# A β-Strand Minibinder against an Actinomycete Cupin

The starting design was a 77-residue minibinder that laid its β-strands against a cupin domain-containing protein from Actinomycetes. Nothing here was measured: every structure and every effect on binding is a prediction.

Target sequence: MEIIRGRVPDTPTQERTGPFTGTAWGDHLLNTDDVAMSTVYFAPGARTFWHHHERGQLLTITSGEGLVVSRDGTVARVRAGDMVWTRPGEQHWHGACHDSFMAHTSTTLGATTWLEEVSCPDYTHANDGVTAE

Starting binder sequence: MKIYYAELNDETGDIIIVAKLDDGSVQAALIDYDGRMLLVEEVDELGVDPEEVTEEVLEELVEEGKILSWRELSSNN

In silico complex, binder last:
């Protein structure tokens, strides 16, 4: 049994320089052969590249408002309290809305395969789709 | 978008982030030592409004001992 503490004073939060677009930071929490866990903080407009996970990924949204987009055409706004399950092999990306920070904890099962960057036009199209009501 | 990232001088390593968006709006967040992000309208710990945050203000806060360090990040980099 391992107790996962959040941030600790002697382990600084680190900027995530790839594969992310925009400004994001993260805390690595756990890395085993079976599961990887981290917290990621997204500045407004920041997002991951497209990617998928060998055995899936659970996101727990802890702050702010964000987007989750799947290759199957799903575009969803998420907010603090929401959880996102991405299935094994499901290609997706996630990040903050253009006008909000977003933070989530991620629990990743198996290897991650990173794909292409989400362009500014594609991000804007998705973000407008969930904010223009 | 221009982002200021500042580490508070409270020995826990709490982080203040101020984002000045392209539309002129300003967002601020606190990342506390437990890894929780709080969206904030004011940064009472610093005694300044987020809209008033500049390099000059941040340098003064370092000299006053309110923050340990700061840096500027840009989304267009």
């Amino acid at each position: 049994m391992e107790i996962i503490r959040g941030r600790v004073p002697d382990t600084p939060t680190q900027e995530r320089t790839g594969p992310f677009t925009g400004t994001a930071w993260g805390d690595h929490l756990l890395n085993t052969d079976d599961v990887a866990m981290s917290t990621v903080y997204f500045a407004p407009g920041a997002r991951t590249f497209w990617h998928h996970h060998e055995r899936g990924q659970l996101l727990t949204i802890t702050s702010g408002e964000g987007l989750v987009v799947s290759r199957d055409g799903t575009v969803a706004r998420v907010r603090a309290g929401d959880m996102v399950w991405t299935r094994p092999g499901e290609q997706h990306w996630h990040g903050a809305c253009h006008d909000s920070f977003m933070a989530h904890t991620s629990t990743t099962l198996g290897a991650t395969t990173w794909l292409e960057e989400v362009s500014c036009p594609d991000y804007t199209h998705a973000n407008d789709g969930v904010t223009a009501e | 978008m221009k982002i200021y990232y500042a580490e508070l001088n409270d020995e826990t390593g709490d982080i203040i982030i101020v984002a000045k968006l392209d539309d002129g709006s300003v967002q601020a967040a606190l990342i506390d030592y437990d890894g929780r992000m709080l969206l904030v309208e004011e940064v009472d710990e610093l005694g300044v409004d987020p809209e008033e945050v500049t390099e000059e203000v941040l340098e003064e806060l370092v000299e006053e001992g309110k923050i340990l360090s700061w840096r500027e990040l840009s989304s267009n980099n």

Binder residues Ile17, Ala19, Gln27, Ala29, Met37 and Leu39 gathered around target Phe101, while binder Ile3, Tyr5, Ile17 and Leu73 covered target Trp25. Nearby, target Tyr41 met binder Ile31 and Met37, and target Pro44 met binder Met1 and Leu21. The binder's backbone formed hydrogen bonds to target Arg7, Tyr41 and Ser63.

All mutations were in the binder. Each variant was made from, and compared with, the best design up to that point, called the parent sequence.

## 1. Gln27→Phe + Ala28→Asp

In the third strand, Gln27 rested on target Phe101, which Ala28 only grazed. Predicted binding was far weaker with the pair of mutations, and the binder could no longer be placed reliably. The ring may have crowded the site, or aspartate, a poor strand former, may have unsettled the sheet; their effects were not separated.

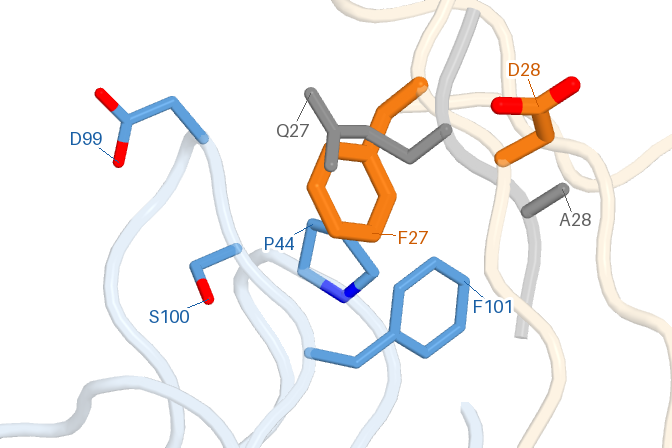
Gln27→Phe + Ala28→Asp, with old side chains in gray, new ones in orange, and target Pro44, Asp99, Ser100 and Phe101 in blue. Each close-up shows one of several predicted models, with close polar atoms joined by dashes; the text goes by what most predictions agree on, which may be fewer bonds.

## 2. Tyr5→Arg + Asp34→Tyr

Tyr5, in the first strand, lay against target Trp25, while the loop residue Asp34 brushed target Gly6 and Arg7. This variant was a better predicted binder and became the parent sequence.

Arg5 packed against target Thr13 and hydrogen-bonded to it, whereas Tyr34 only skimmed target Arg7. Among other shifts, target Trp25 gained binder Met37 as a neighbor and lost binder Ile3. Arginine's long reach to a polar partner plausibly helped, although neither mutation was tested alone.

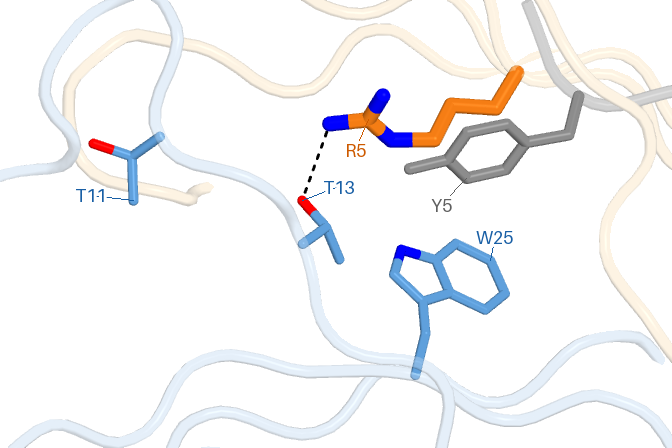
Tyr5→Arg beside target Thr11, Thr13 and Trp25.

## 3. Asp32→Arg

Asp32, in the third strand, hydrogen-bonded through its backbone to target Arg7. Reversing its charge weakened predicted binding. No dependable model of the complex emerged, but repulsion between the new arginine and target Arg7 was a reasonable suspect.

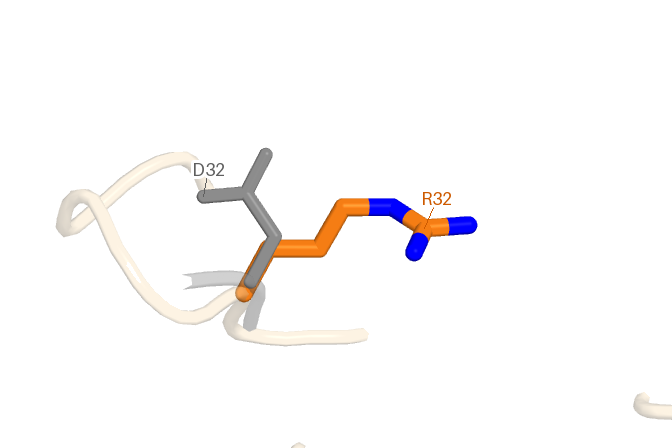
Asp32→Arg, with no target residue near enough to be drawn.

## 4. Ile15→Leu

Ile15, in the second strand, leaned on target Arg7. The leucine variant was a poorer predicted binder. Leu15 scarcely reached that arginine, which also lost its hydrogen bond to the backbone of binder Gly13. Isoleucine branches closer to the main chain, a shape that may have held the flexible arginine in position.

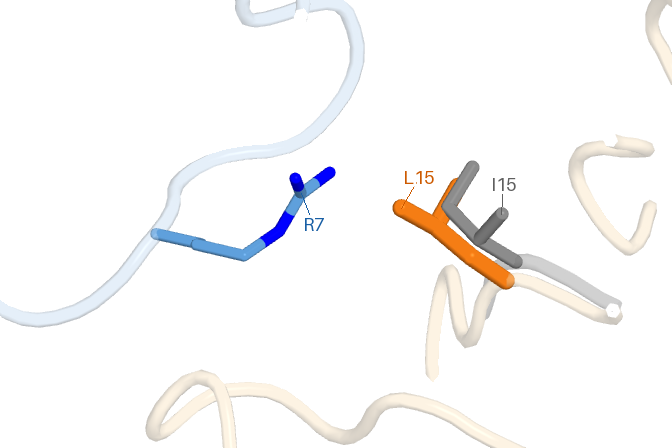
Ile15→Leu next to target Arg7.

## 5. Ile3→Val

In the parent sequence, the first-strand residue Ile3 contacted target Thr23. Shortening it by one carbon made predicted binding far stronger, and the mutation was carried forward.

Val3 still touched target Thr23, and binder Met37 regained a contact with target Ala103. Binder Glu7 no longer lay close to the similarly charged target Asp10, although its hydrogen bond to that residue's backbone disappeared, as did one between binder Asn77 and target Glu117. Valine may have let the sheet settle more comfortably, but these contacts did not fully explain so large a gain.

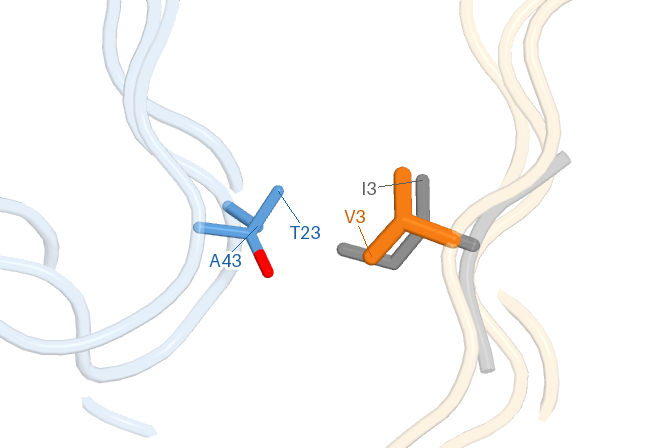
Ile3→Val with target Thr23 and Ala43.

## 6. Ile17→Leu

From the second strand, Ile17 bridged target Trp25 and Phe101. Predicted binding was weaker with leucine. Leu17 touched both rings too, but binder Arg5 lost its hydrogen bond to target Thr13, and binder Met37 traded target Trp25 for Met102. The altered branching probably shifted the surrounding interface.

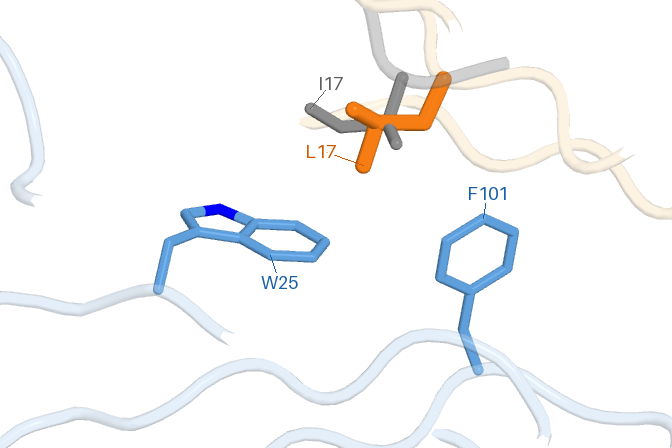
Ile17→Leu with target Trp25 and Phe101.

## 7. Tyr33→Glu + Leu73→Tyr

The loop residue Tyr33 sat on target Pro9, and Leu73, in the fifth strand, met target Glu15, Thr23 and Trp25. Together the mutations gave a better predicted binder, and both entered the parent sequence.

Tyr73 preserved the leucine's packing and added hydrogen bonds to target Glu15 and Trp25, while Glu33 made only glancing contact with target Arg7 and Val8. Binder Val3 and Arg5 now reached target Trp25, and Arg5 bonded to the backbone of target Thr13. A ring tipped with a hydroxyl seemed well suited to this partly polar patch, though a contribution from Glu33 could not be excluded.

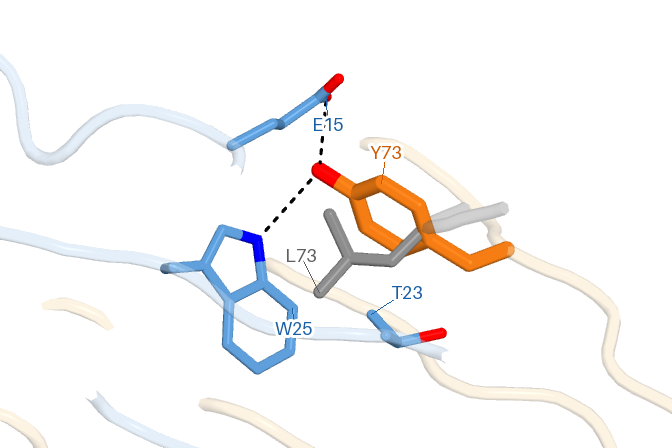
Leu73→Tyr with target Glu15, Thr23 and Trp25, the old binder superimposed on the new pose.

## 8. Leu39→Phe

Leu39, in the fourth strand, flanked target Phe101. An aromatic ring here led to weaker predicted binding. Phe39 kept that contact and extended to target Gly64, so lost packing was not an evident cause. The rigid ring may simply have fitted less well.

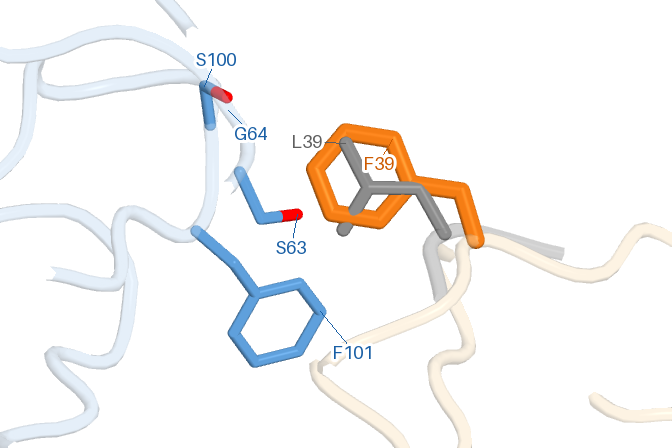
Leu39→Phe among target Ser63, Gly64, Ser100 and Phe101.

## 9. Ile31→Tyr + Met37→Trp

Ile31, in the third strand, touched target Tyr41. Met37, in the fourth, spanned target Tyr41, Ser63, Phe101 and Ala103. Enlarging both produced a far poorer predicted binder.

Tyr31 turned to target Arg7 and Thr13 and hydrogen-bonded to target Asp27, while Trp37 reached target Thr13 and Trp25 but left Phe101. Binder Ile17 and Ala19 also parted from target Phe101, and the backbone bond from binder Gly35 to target Tyr41 broke. The combined bulk apparently made new contacts at the expense of central ones.

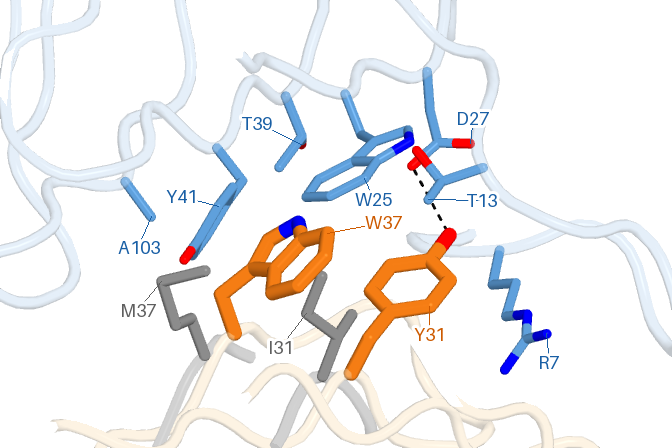
Ile31→Tyr + Met37→Trp with target Arg7, Thr13, Trp25, Asp27, Thr39, Tyr41 and Ala103.

## 10. Arg71→Lys

Arg71, in the fifth strand, formed a salt bridge with target Glu15. Lysine left predicted binding essentially unchanged, and the parent sequence kept arginine. Lys71 maintained the bridge and packed against the glutamate, suggesting that either positive side chain could serve.

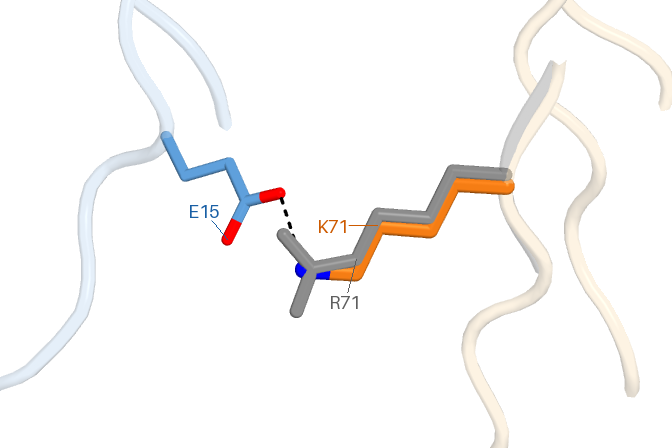
Arg71→Lys opposite target Glu15.

## 11. Leu21→Phe

Leu21, in the second strand, lay on target Pro44. The variant was about as good a predicted binder as the parent sequence and was not adopted. Phe21 held the proline and also touched target Asp99. This edge of the site seemed to have room for a ring without rewarding it.

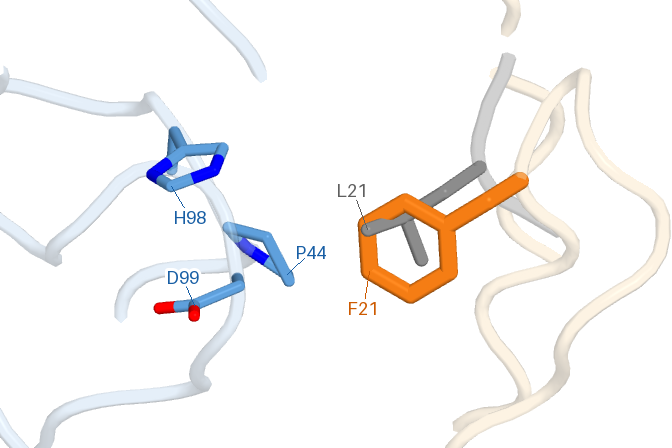
Leu21→Phe near target Pro44, His98 and Asp99.

## 12. Leu8→Ile + Glu42→Thr

Neither Leu8, in the first strand, nor Glu42, in a loop, had a lasting contact with the target. When both were replaced, predicted binding became far weaker.

Thr42 stayed clear of the interface, but binder Ile8 and Ala6 took the place of Val3 and Arg5 on target Trp25, and Arg5 lost its bond to target Thr13. The first strand appeared to have shifted, though either mutation could have been responsible.

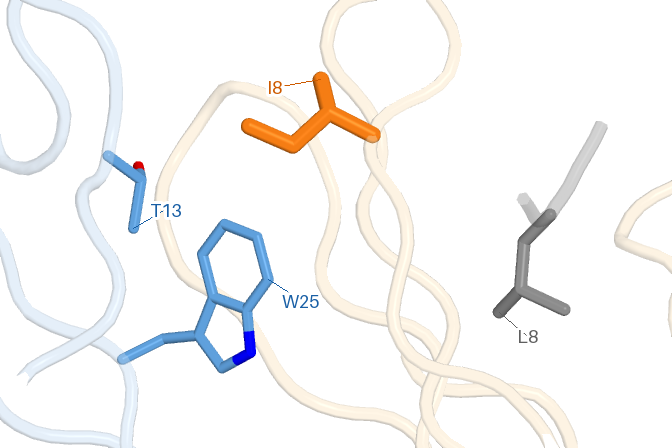
Leu8→Ile with target Thr13 and Trp25, the old binder superimposed on the new pose.

## 13. Ala19→Phe

The small second-strand residue Ala19 nestled against target Pro44 and Phe101. Phenylalanine made the design a far poorer predicted binder. The ring added contacts with target Trp25 and Ala43, but binder Ile17 came off target Phe101, binder Met37 stopped packing against target Ser63, and binder Tyr73 lost its bond to target Glu15. Phe19 probably acted as a wedge in a space suited to a methyl group.

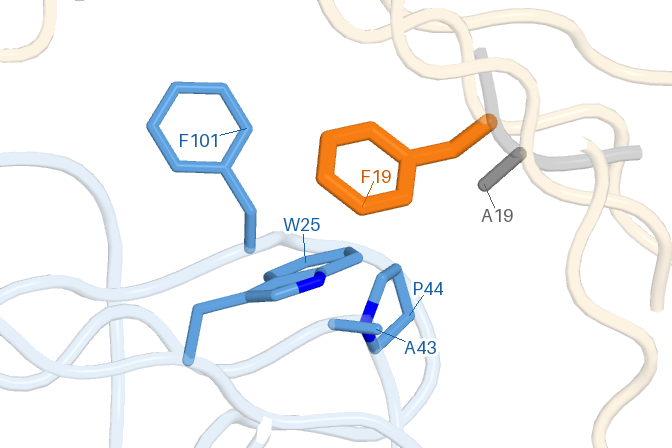
Ala19→Phe among target Trp25, Ala43, Pro44 and Phe101.

## 14. Gly13→Asn + Leu39→Phe

The backbone of the loop residue Gly13 bonded to target Arg7, and Leu39 bordered target Phe101. Predicted binding was weaker for this combination. Asn13 preserved the backbone bond, and Phe39 again met target Gly64 and Phe101. Because Leu39→Phe alone had caused a similar setback, it could account for the result, with no evident rescue by asparagine.

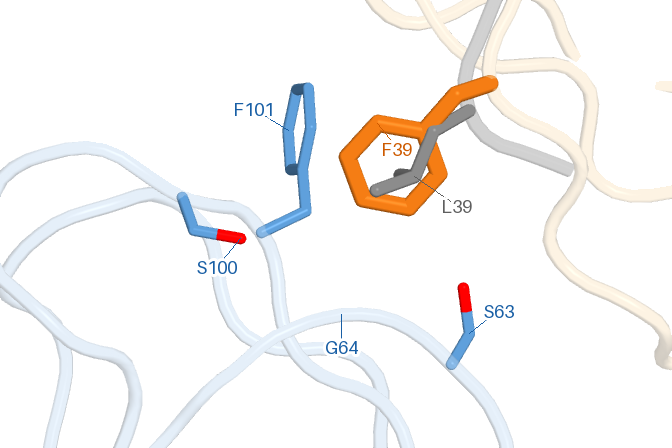
The Leu39→Phe mutation of this variant, with target Ser63, Gly64, Ser100 and Phe101.

## 15. Ala29→Ile

Ala29, in the third strand, pressed against target Phe101. With isoleucine, predicted binding was far weaker, and the binder found no convincing position on the target. A branched side chain was probably too large for this spot beside the ring.

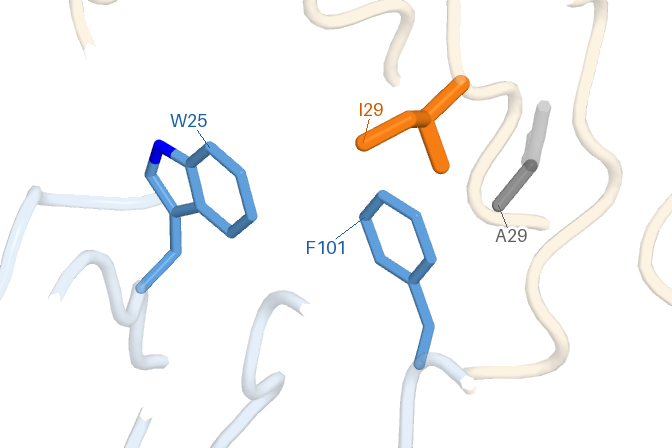
Ala29→Ile with target Trp25 and Phe101.

## 16. Ala29→Lys + Leu39→Gln

Ala29 and Leu39 both belonged to the nonpolar lining around target Phe101. Their polar replacements yielded a far poorer predicted binder. Lys29 still touched the ring, but Gln39 made no consistent target contact, and binder Ala19 slipped off target Pro44. Excess size at position 29, a partly buried charge and the loss of leucine's packing could each have contributed.

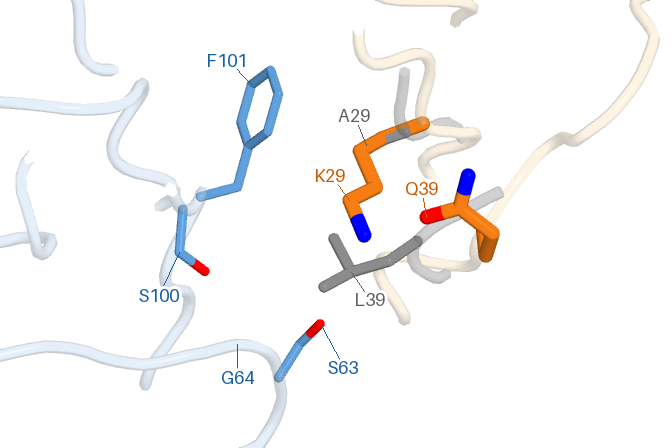
Ala29→Lys + Leu39→Gln with target Ser63, Gly64, Ser100 and Phe101.

## 17. Leu39→Ile

Leu39, still in contact with target Phe101, was exchanged for its isomer. Predicted binding stayed about the same, and leucine was retained. Ile39 packed against the same ring, suggesting that size and aliphatic character mattered more here than branching.

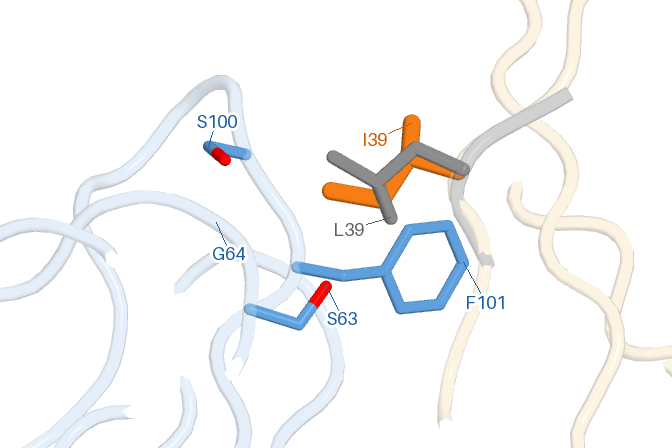
Leu39→Ile with target Ser63, Gly64, Ser100 and Phe101.

## The resulting design and the target's preferences

The best design was variant 7, which carried Ile3→Val + Tyr5→Arg + Tyr33→Glu + Asp34→Tyr + Leu73→Tyr. It was a far better predicted binder than the starting design, with a confidently modelled interface.

Final binder sequence: MKVYRAELNDETGDIIIVAKLDDGSVQAALIDEYGRMLLVEEVDELGVDPEEVTEEVLEELVEEGKILSWREYSSNN

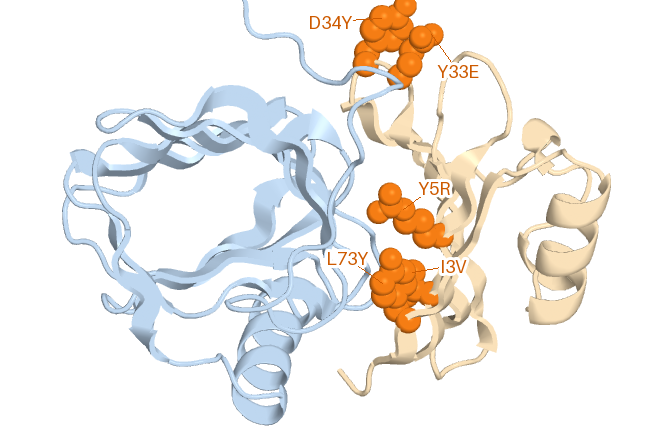
The whole final complex, with the target in pale blue, the binder in pale orange, and side chains that differ from the start as orange spheres.

The predictions favored a compact, largely aliphatic surface around target Phe101 and Tyr41. On the binder, that meant alanine at positions 19 and 29, isoleucine at 17, and leucine or isoleucine at 39. Gln27, Ile31 and Met37 completed this surface, although they were changed only in paired mutations.

Around target Trp25, the predictions favored a small branched valine at binder position 3 and side chains that combine packing with hydrogen bonding: Arg5 toward target Thr13 and Tyr73 toward target Glu15, each introduced alongside another mutation. Either arginine or lysine served at binder position 71, and leucine or phenylalanine at 21. Target Arg7 was best accommodated by keeping binder Ile15, Asp32 and the nearby backbone hydrogen bonds.

The changes to avoid, by these predictions, were added bulk or charge around target Phe101, a positive charge at binder position 32, and leucine in place of isoleucine at 15 or 17. Even residues outside the interface were not always safe to alter, and larger side chains that touched more of the target often gave weaker predicted binding.